# Nanobody mutations at a helical surface of a Bacteroidales AraC family regulator

The surface covered by this nanobody, on an AraC family transcriptional regulator from Bacteroidales, was mostly helical. It combined a hydrophobic patch of isoleucine, tyrosine and methionine with several acidic side chains on helices and an adjoining loop. All structures and effects on binding described here were predicted rather than measured, and may be mistaken.

Target sequence, possibly a single domain: MDNGLTRDRTAEMIGTNRTYLSRVINEKTGMSFVNYLNSYRIEKALEILSDTDDDTPLKAIGPAVGFSSMSTFYKLFQEKVGMTPTKYRQKIIEISKNDNLTKSA

Starting nanobody: QVQLVESGGGLVQAGGSLRLSCAASGFTNNVLRMAWYRQAPGKEREWVAAIFIRGGKTRYADSVKGRFTISRDNAKNTVYLQMNSLKPEDTAVYYCNVKTIGPNGVILDYWGQGTQVTVSA

This is the structural model for those sequences.
């Protein structure tokens, strides 16, 4: 077998696997896990905010879904949703009121 | 380009069932809520059912509760209205409505062309 080709393939596989594993472990233990977990937390917050019968105060929603920082909660919510949690709740209420209106000609 | 295409309408006898579909395409992101409305001849359009995309909360007009079920296929970006125990008073053109979160948090409305549902006695 070609010694140079075999060595290049082995180095690429080992390098790729080691780099990938180290990146995954680092992400899983710090950076990637936090971002993944925060996406899940934002989805849980949306469930609360979309329920017009749930009047949980905004200051309590972040902690309830696992954020320790309100600034991180608001920032990530606005990035993923396109508006603040306050505005989102207001819009859900507005839309739900309009949906409840049934008009007869 | 945003498009909403309703299908599944038709003629059915009272007590029968129909399933409406609304296929949504061209949305880039931030769909907030999908809904069904209906308009009978000579009447104003009325809301029937809605589903909020985040959280999956569903809501129904009193006139259809227990008979109609709204659902969504996340993979296809399609919303359905299962209509059971149909009555002649359900006869209407059924419209799909989608609300999105647009730039600067502005809510944008989109409407389909409608699909006719006719329920005979």
């Amino acid at each position: 077998m070609d010694n140079g080709l075999t060595r290049d393939r082995t180095a690429e596989m080992i390098g790729t696997n080691r780099t990938y594993l180290s990146r995954v472990i680092n992400e899983k233990t710090g950076m990637s896990f936090v971002n993944y977990l925060n996406s899940y937390r934002i989805e849980k917050a949306l469930e609360i905010l979309s329920d017009t019968d749930d009047d949980t105060p905004l200051k309590a929603i972040g902690p309830a879904v696992g954020f320790s920082s309100m600034s991180t909660f608001y920032k990530l919510f606005q990035e993923k949703v396109g508006m603040t949690p306050t505005k989102y709740r207001q819009k859900i209420i507005e839309i739900s009121k309009n949906d409840n209106l049934t008009k007869s000609a | 380009q945003v498009q909403l295409v309703e299908s599944g309408g038709g003629l059915v006898q009272a007590g029968g069932s129909l399933r409406l579909s609304c296929a949504a395409s061209g949305f880039t992101n931030n769909v907030l809520r999908m809904a069904w409305y209906r308009q009978a001849p000579g009447k104003e359009r009325e809301w029937v059912a809605a589903i909020f995309i985040r959280g999956g909360k569903t809501r129904y007009a009193d006139s259809v509760k227990g008979r109609f079920t709204i659902s969504r296929d996340n993979a296809k970006n399609t919303v359905y209205l299962q209509m059971n125990s149909l009555k002649p008073e359900d006869t209407a053109v059924y419209y799909c409505n989608v609300k999105t979160i647009g730039p600067n948090g502005v809510i944008l409305d989109y409407w389909g062309q409608g699909t006719q549902v006719t329920v005979s006695a």

Numbering is sequential along each chain, not by an antibody scheme. Each mutant was built from and compared with the best design so far, called the reference, initially the starting nanobody.

## G55H

G55H, in CDR2, left the modelled interface about as good as before. The glycine had grazed target Glu47, whereas histidine rested against target Asp51. Binder Leu32 meanwhile lost contact with target Ile95, which may have offset any gain.

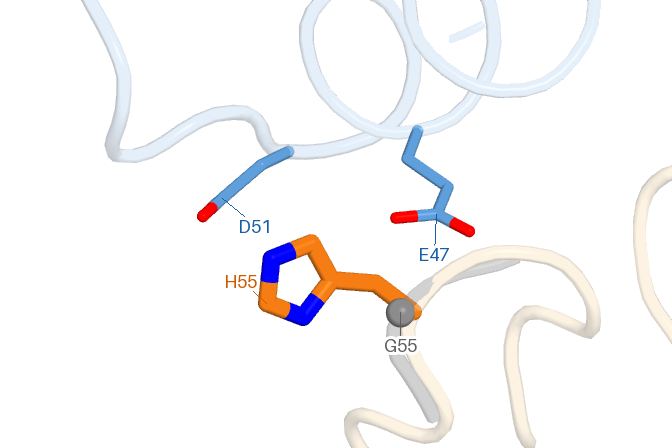
G55H with target Glu47 and Asp51, the old binder laid onto the new pose; close-ups show old side chains gray, new ones orange and target residues blue. Only one of the repeated predictions is pictured each time, with dashes for its possible hydrogen bonds; the text counts only contacts that most of the models share.

## R33Q

The CDR1 mutant R33Q came out level in the prediction. Arginine had lain against target Ile95 and formed a salt bridge with target Asp99, while glutamine only brushed both. A new salt bridge between binder Lys57 and target Asp53 possibly compensated. The reference stayed unchanged.

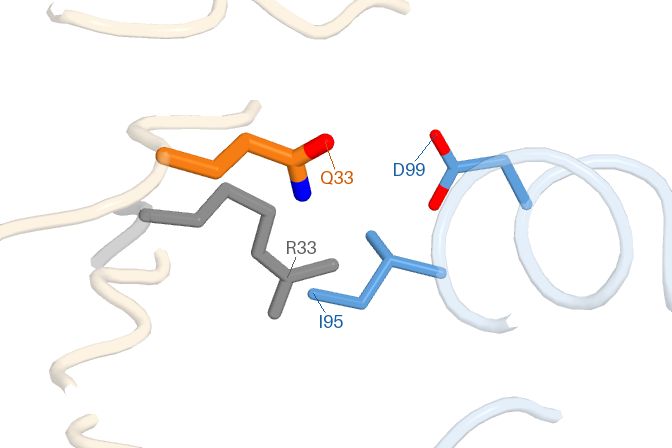
R33Q beside target Ile95 and Asp99.

## R33K

With R33K, the modelled interface deteriorated. Lysine kept the positive charge, but the mutant could not be placed reliably on the target. Charge alone apparently did not replace arginine's fit against target Ile95 and Asp99.

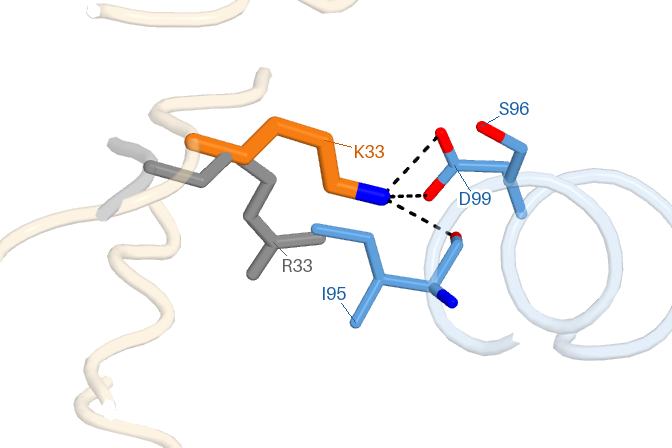
R33K with target Ile95, Ser96 and Asp99.

## R54P, G105E and V106G

R54P in CDR2, combined with G105E and V106G in CDR3, came out ahead in the prediction and became the reference. Binder Arg54 had formed a salt bridge with target Glu43 and touched Leu46. Proline gave up the bridge and set its compact ring against target Leu46 and Glu47.

Binder Glu105 reached target Met83 and Lys87, where glycine had only skimmed Gly82 and Met83. Position 106 had no lasting contact before or after, and binder Leu32 lost target Ile95. Closer packing or altered loop flexibility may have helped, but no single mutation could be credited.

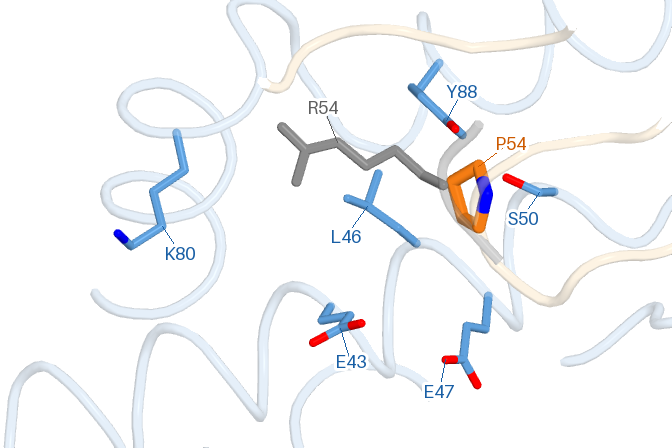
R54P amid target residues including Glu43, Leu46 and Glu47.

## A50Y, R59N and I101F

Combining A50Y and R59N in CDR2 with I101F in CDR3 made the modelled interface deteriorate sharply. In the reference, binder Ala50 lay near target Asp99, binder Arg59 hydrogen-bonded to target Ser96 and Asn100, and binder Ile101 rested on target Met83 and Tyr88. The added rings may have crowded these sites, but no dependable arrangement emerged to show the cause.

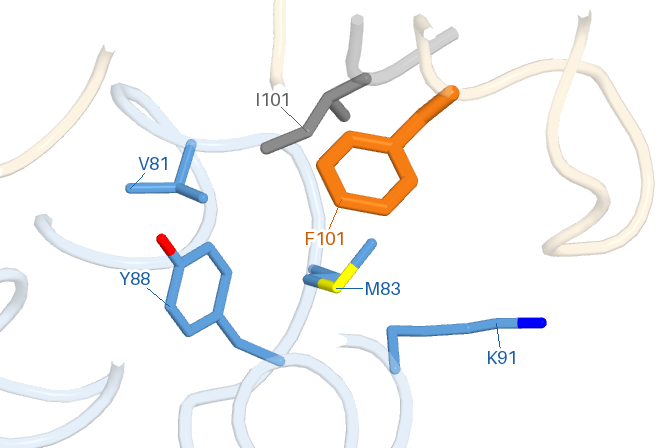
I101F with target Val81, Met83, Tyr88 and Lys91.

## R33I

R33I came out behind in the prediction. Isoleucine retained the contact with target Ile95 but could not form a salt bridge with Asp99. The nanobody shifted: its Lys99 paired with target Asp99, its Trp47 met target Leu101, and its Ile107 gained target Ile95 as its Phe52 lost it. These replacements apparently did not make up the loss.

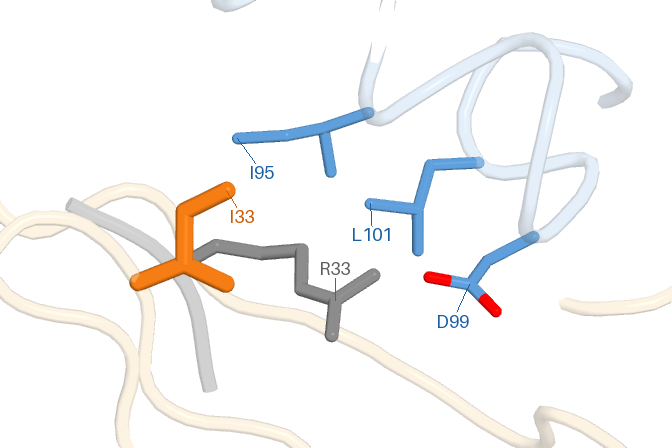
R33I near target Ile95, Asp99 and Leu101.

## R33Y

The modelled interface deteriorated greatly with R33Y, and the nanobody's position became uncertain. A rigid, uncharged ring probably could not follow arginine's path along target Ile95 to Asp99.

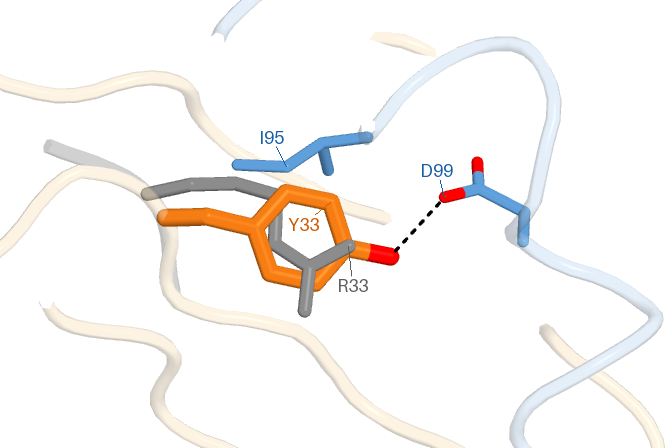
R33Y alongside target Ile95 and Asp99.

## R33G

R33G fell far behind in the prediction and yielded no trustworthy placement. Glycine left no side chain to meet target Ile95 or Asp99, and may also have loosened CDR1.

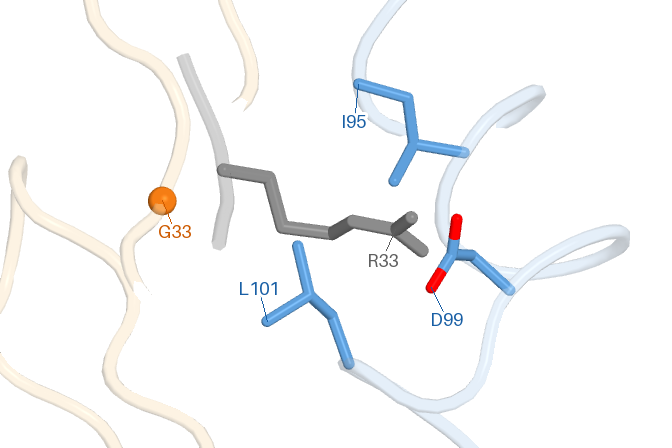
R33G with target Ile95, Asp99 and Leu101.

## L32W, F52T and P54V

The mutant carrying L32W in CDR1 with F52T and P54V in CDR2 came out far behind in the prediction. It altered several hydrophobic contacts at once: binder Leu32 on target Tyr88, binder Phe52 on target Ile92 and Ile95, and binder Pro54 on target Leu46 and Glu47. Redistributing bulk plausibly spoiled the fit, though the resulting model was too uncertain to say where.

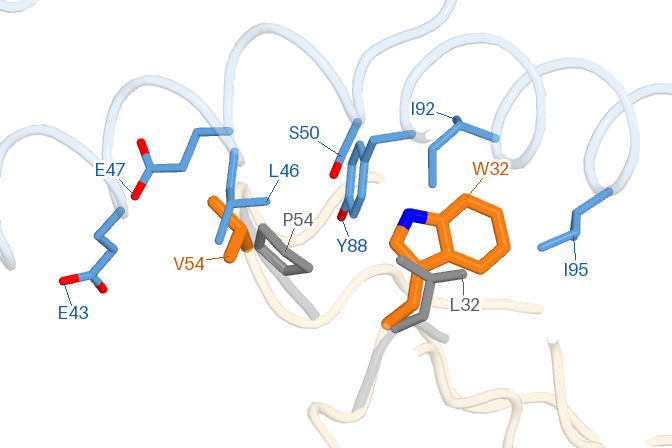
L32W and P54V laid onto the earlier design's pose, with target residues including Leu46, Glu47, Tyr88 and Ile92.

## R59S, K99W and I107Y

R59S in CDR2, together with K99W and I107Y in CDR3, caused a large deterioration in the modelled interface. Binder Arg59 had hydrogen-bonded to target Ser96 and Asn100, while binder Lys99 and Ile107 had leaned on target Ile95 and Lys91, respectively. The aromatics may have been too bulky, but no reliable complex was obtained and the effects could not be separated.

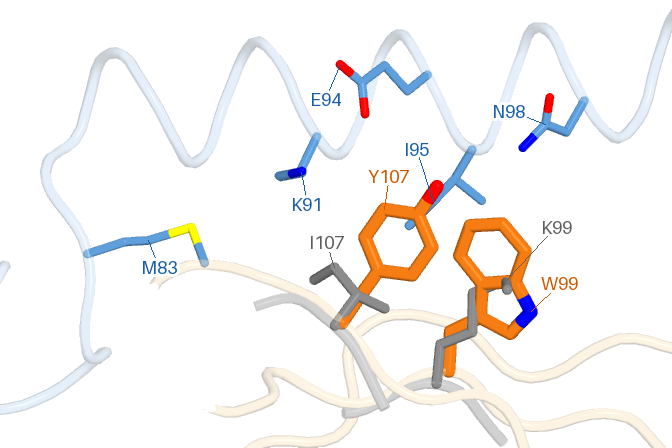
I107Y and K99W with target residues including Lys91, Glu94 and Ile95.

## R33Y, K99T and I101W

Joining R33Y to the CDR3 mutations K99T and I101W put the design far behind in the prediction. The original side chains had covered target Met83, Tyr88, Ile95 and Asp99; their replacements could not be located with confidence. R33Y had been very damaging alone, so this revealed little about the other two.

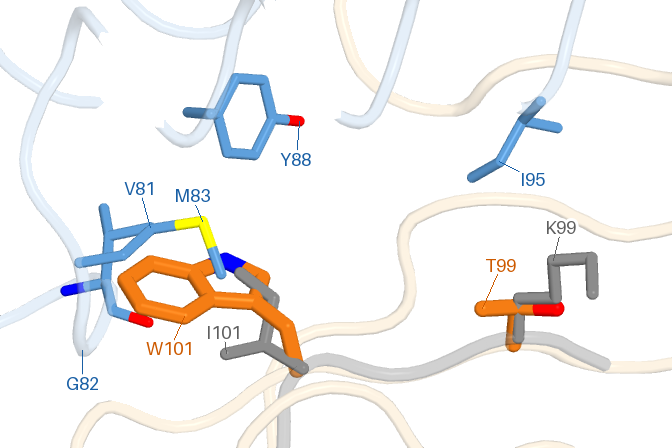
I101W and K99T laid onto the earlier design's pose, with target residues including Met83, Tyr88 and Ile95.

## R59P

R59P made little difference in the prediction and was not kept. Arginine had hydrogen-bonded to target Asn100 and the backbone of Ser96, whereas proline made no persistent contact. Those bonds seemed to add little, perhaps because water could satisfy the same groups.

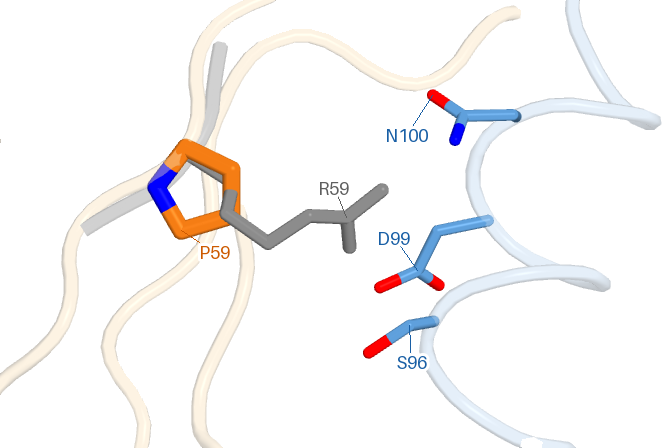
R59P with target Ser96, Asp99 and Asn100.

## G55S

The modelled interface improved with G55S, which entered the reference. Where glycine had scarcely reached target Glu47, serine nestled against target Ser50 and Asp51, hydrogen-bonding with both the side chain and backbone of Ser50. Binder Leu32 also regained target Ile95, and target Thr52 gained a contact with binder Phe52 and a hydrogen bond with binder Arg59.

A small hydroxyl group probably anchored CDR2 at this helix end. The larger histidine had brought no benefit, although it was tried on the starting design.

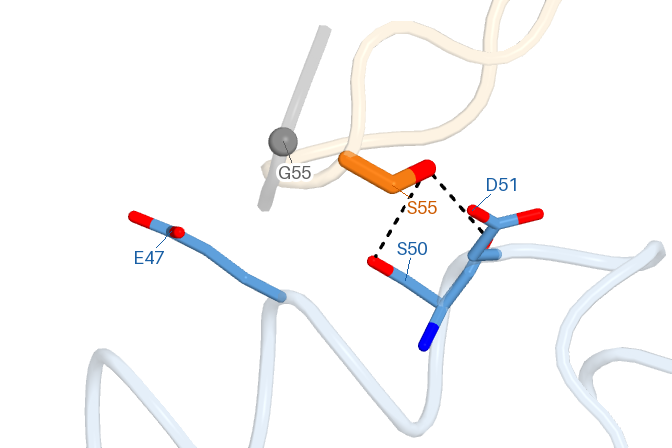
G55S beside target Glu47, Ser50 and Asp51.

## R33K

Made on the updated reference, R33K again came out behind in the prediction. This time lysine kept the salt bridge to target Asp99 and the contact with Ile95, adding a hydrogen bond to the latter's backbone. However, the binder's framework Tyr37 lost its hydrogen bond to target Asp99, binder Lys57 left target Asp51, and binder Pro54 exchanged target Glu47 for Ser50. Accommodating the shorter side chain may have disturbed the wider interface.

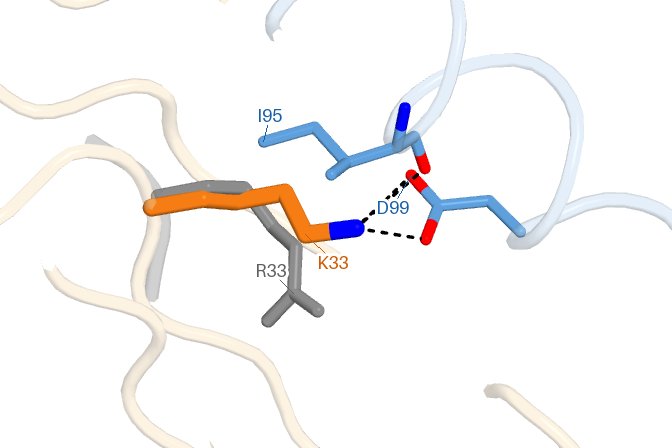
R33K next to target Ile95 and Asp99.

## N30R

N30R, in CDR1, came out ahead in the prediction and was carried forward. Asparagine had made only glancing contact with target Leu46, Lys80 and Val81. Arginine lay along target Leu46 and formed a salt bridge with Glu43. Its length and charge probably suited this spot, supplying the partner that the glutamate had lost with R54P.

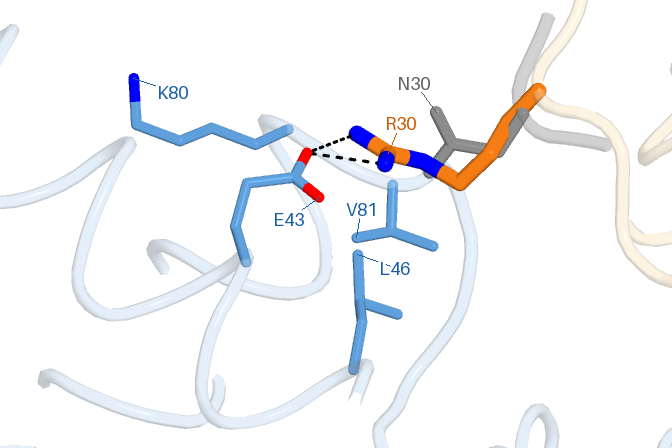
N30R with target Glu43, Leu46, Lys80 and Val81.

## E105G

The CDR3 reversion E105G finished about even in the prediction, so the reference kept glutamate. Glycine gave up the packing against target Met83 and merely brushed that area. Binder Glu105 thus appeared dispensable at this stage, hinting that the earlier joint gain owed more to R54P or V106G.

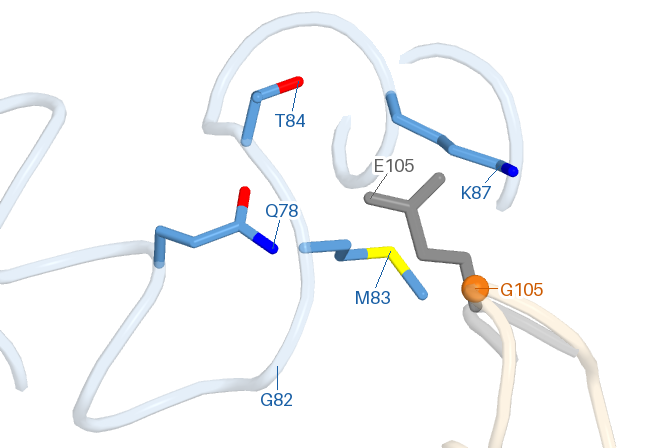
E105G near target residues including Gly82, Met83 and Lys87.

## A50V

With A50V in CDR2, the modelled interface held steady, and alanine was retained. Both side chains only grazed target Asp99, a charged residue with little to offer extra hydrocarbon.

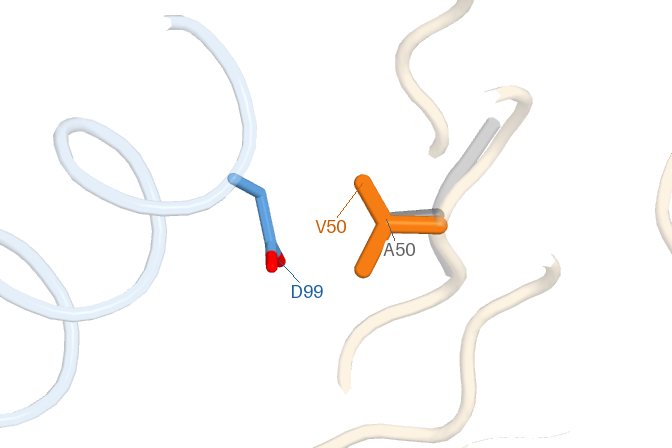
A50V beside target Asp99.

## F52Q, S55H and R59S

The modelled interface deteriorated with the CDR2 combination F52Q, S55H and R59S. Binder Phe52 had covered target Thr52, Ile92, Ile95 and Ser96, whereas glutamine hardly touched the surface. Binder His55 kept a backbone hydrogen bond to target Ser50 and bonded to Asp51, but lacked serine's other bonds to Ser50.

Binder Ser59 lost arginine's hydrogen bonds to target Thr52 and Ser96, and binder Lys57 traded packing on target Asp51 for a hydrogen bond to Thr52. Lost aromatic packing was a plausible cause, though it was not isolated.

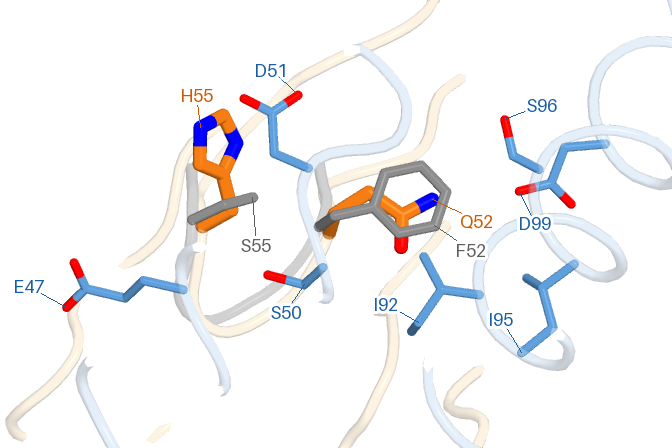
S55H and F52Q with target residues including Ser50, Asp51, Ile92 and Ile95.

## The design with N30R, R54P, G55S, G105E and V106G

The best design carried these five mutations. It came out far ahead of the starting nanobody in the prediction, with a confidently modelled interface.

Final sequence: QVQLVESGGGLVQAGGSLRLSCAASGFTNRVLRMAWYRQAPGKEREWVAAIFIPSGKTRYADSVKGRFTISRDNAKNTVYLQMNSLKPEDTAVYYCNVKTIGPNEGILDYWGQGTQVTVSA

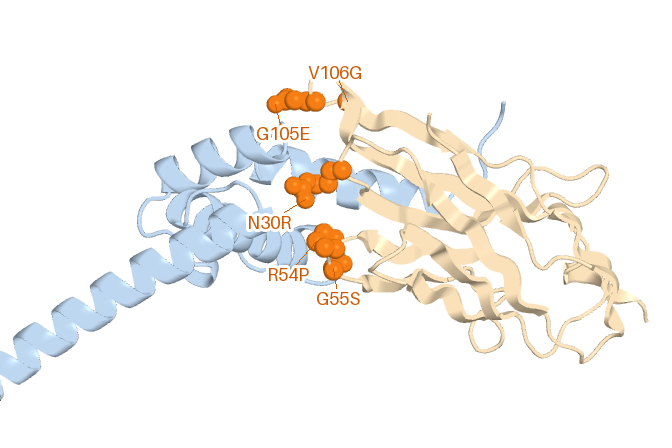
The whole final complex, with the target pale blue, the binder pale orange and side chains that differ from the start as orange spheres.

The predictions favored hydrophobic cover over target Met83, Tyr88, Ile92 and Ile95, supplied by binder Leu32, Phe52 and Ile101 and flanked by binder Lys99 and Ile107. Every mutant altering these positions fell behind, most of them carrying new aromatic bulk, but all were combinations, so individual requirements remained uncertain.

The clearest preferences were for a long, positive side chain at binder position 30, facing target Glu43, and a small hydrogen-bonding serine at 55, facing target Ser50. Proline fitted at 54, though its benefit was never isolated. At 33, the predictions supported keeping arginine against target Ile95 and Asp99 and avoiding lysine, isoleucine and especially tyrosine or glycine. Only glutamine matched it, on the starting design, suggesting that shape and polarity mattered more than charge alone. Binder positions 50, 59 and 105 each tolerated the one substitution tried there alone, and looked less critical to predicted binding.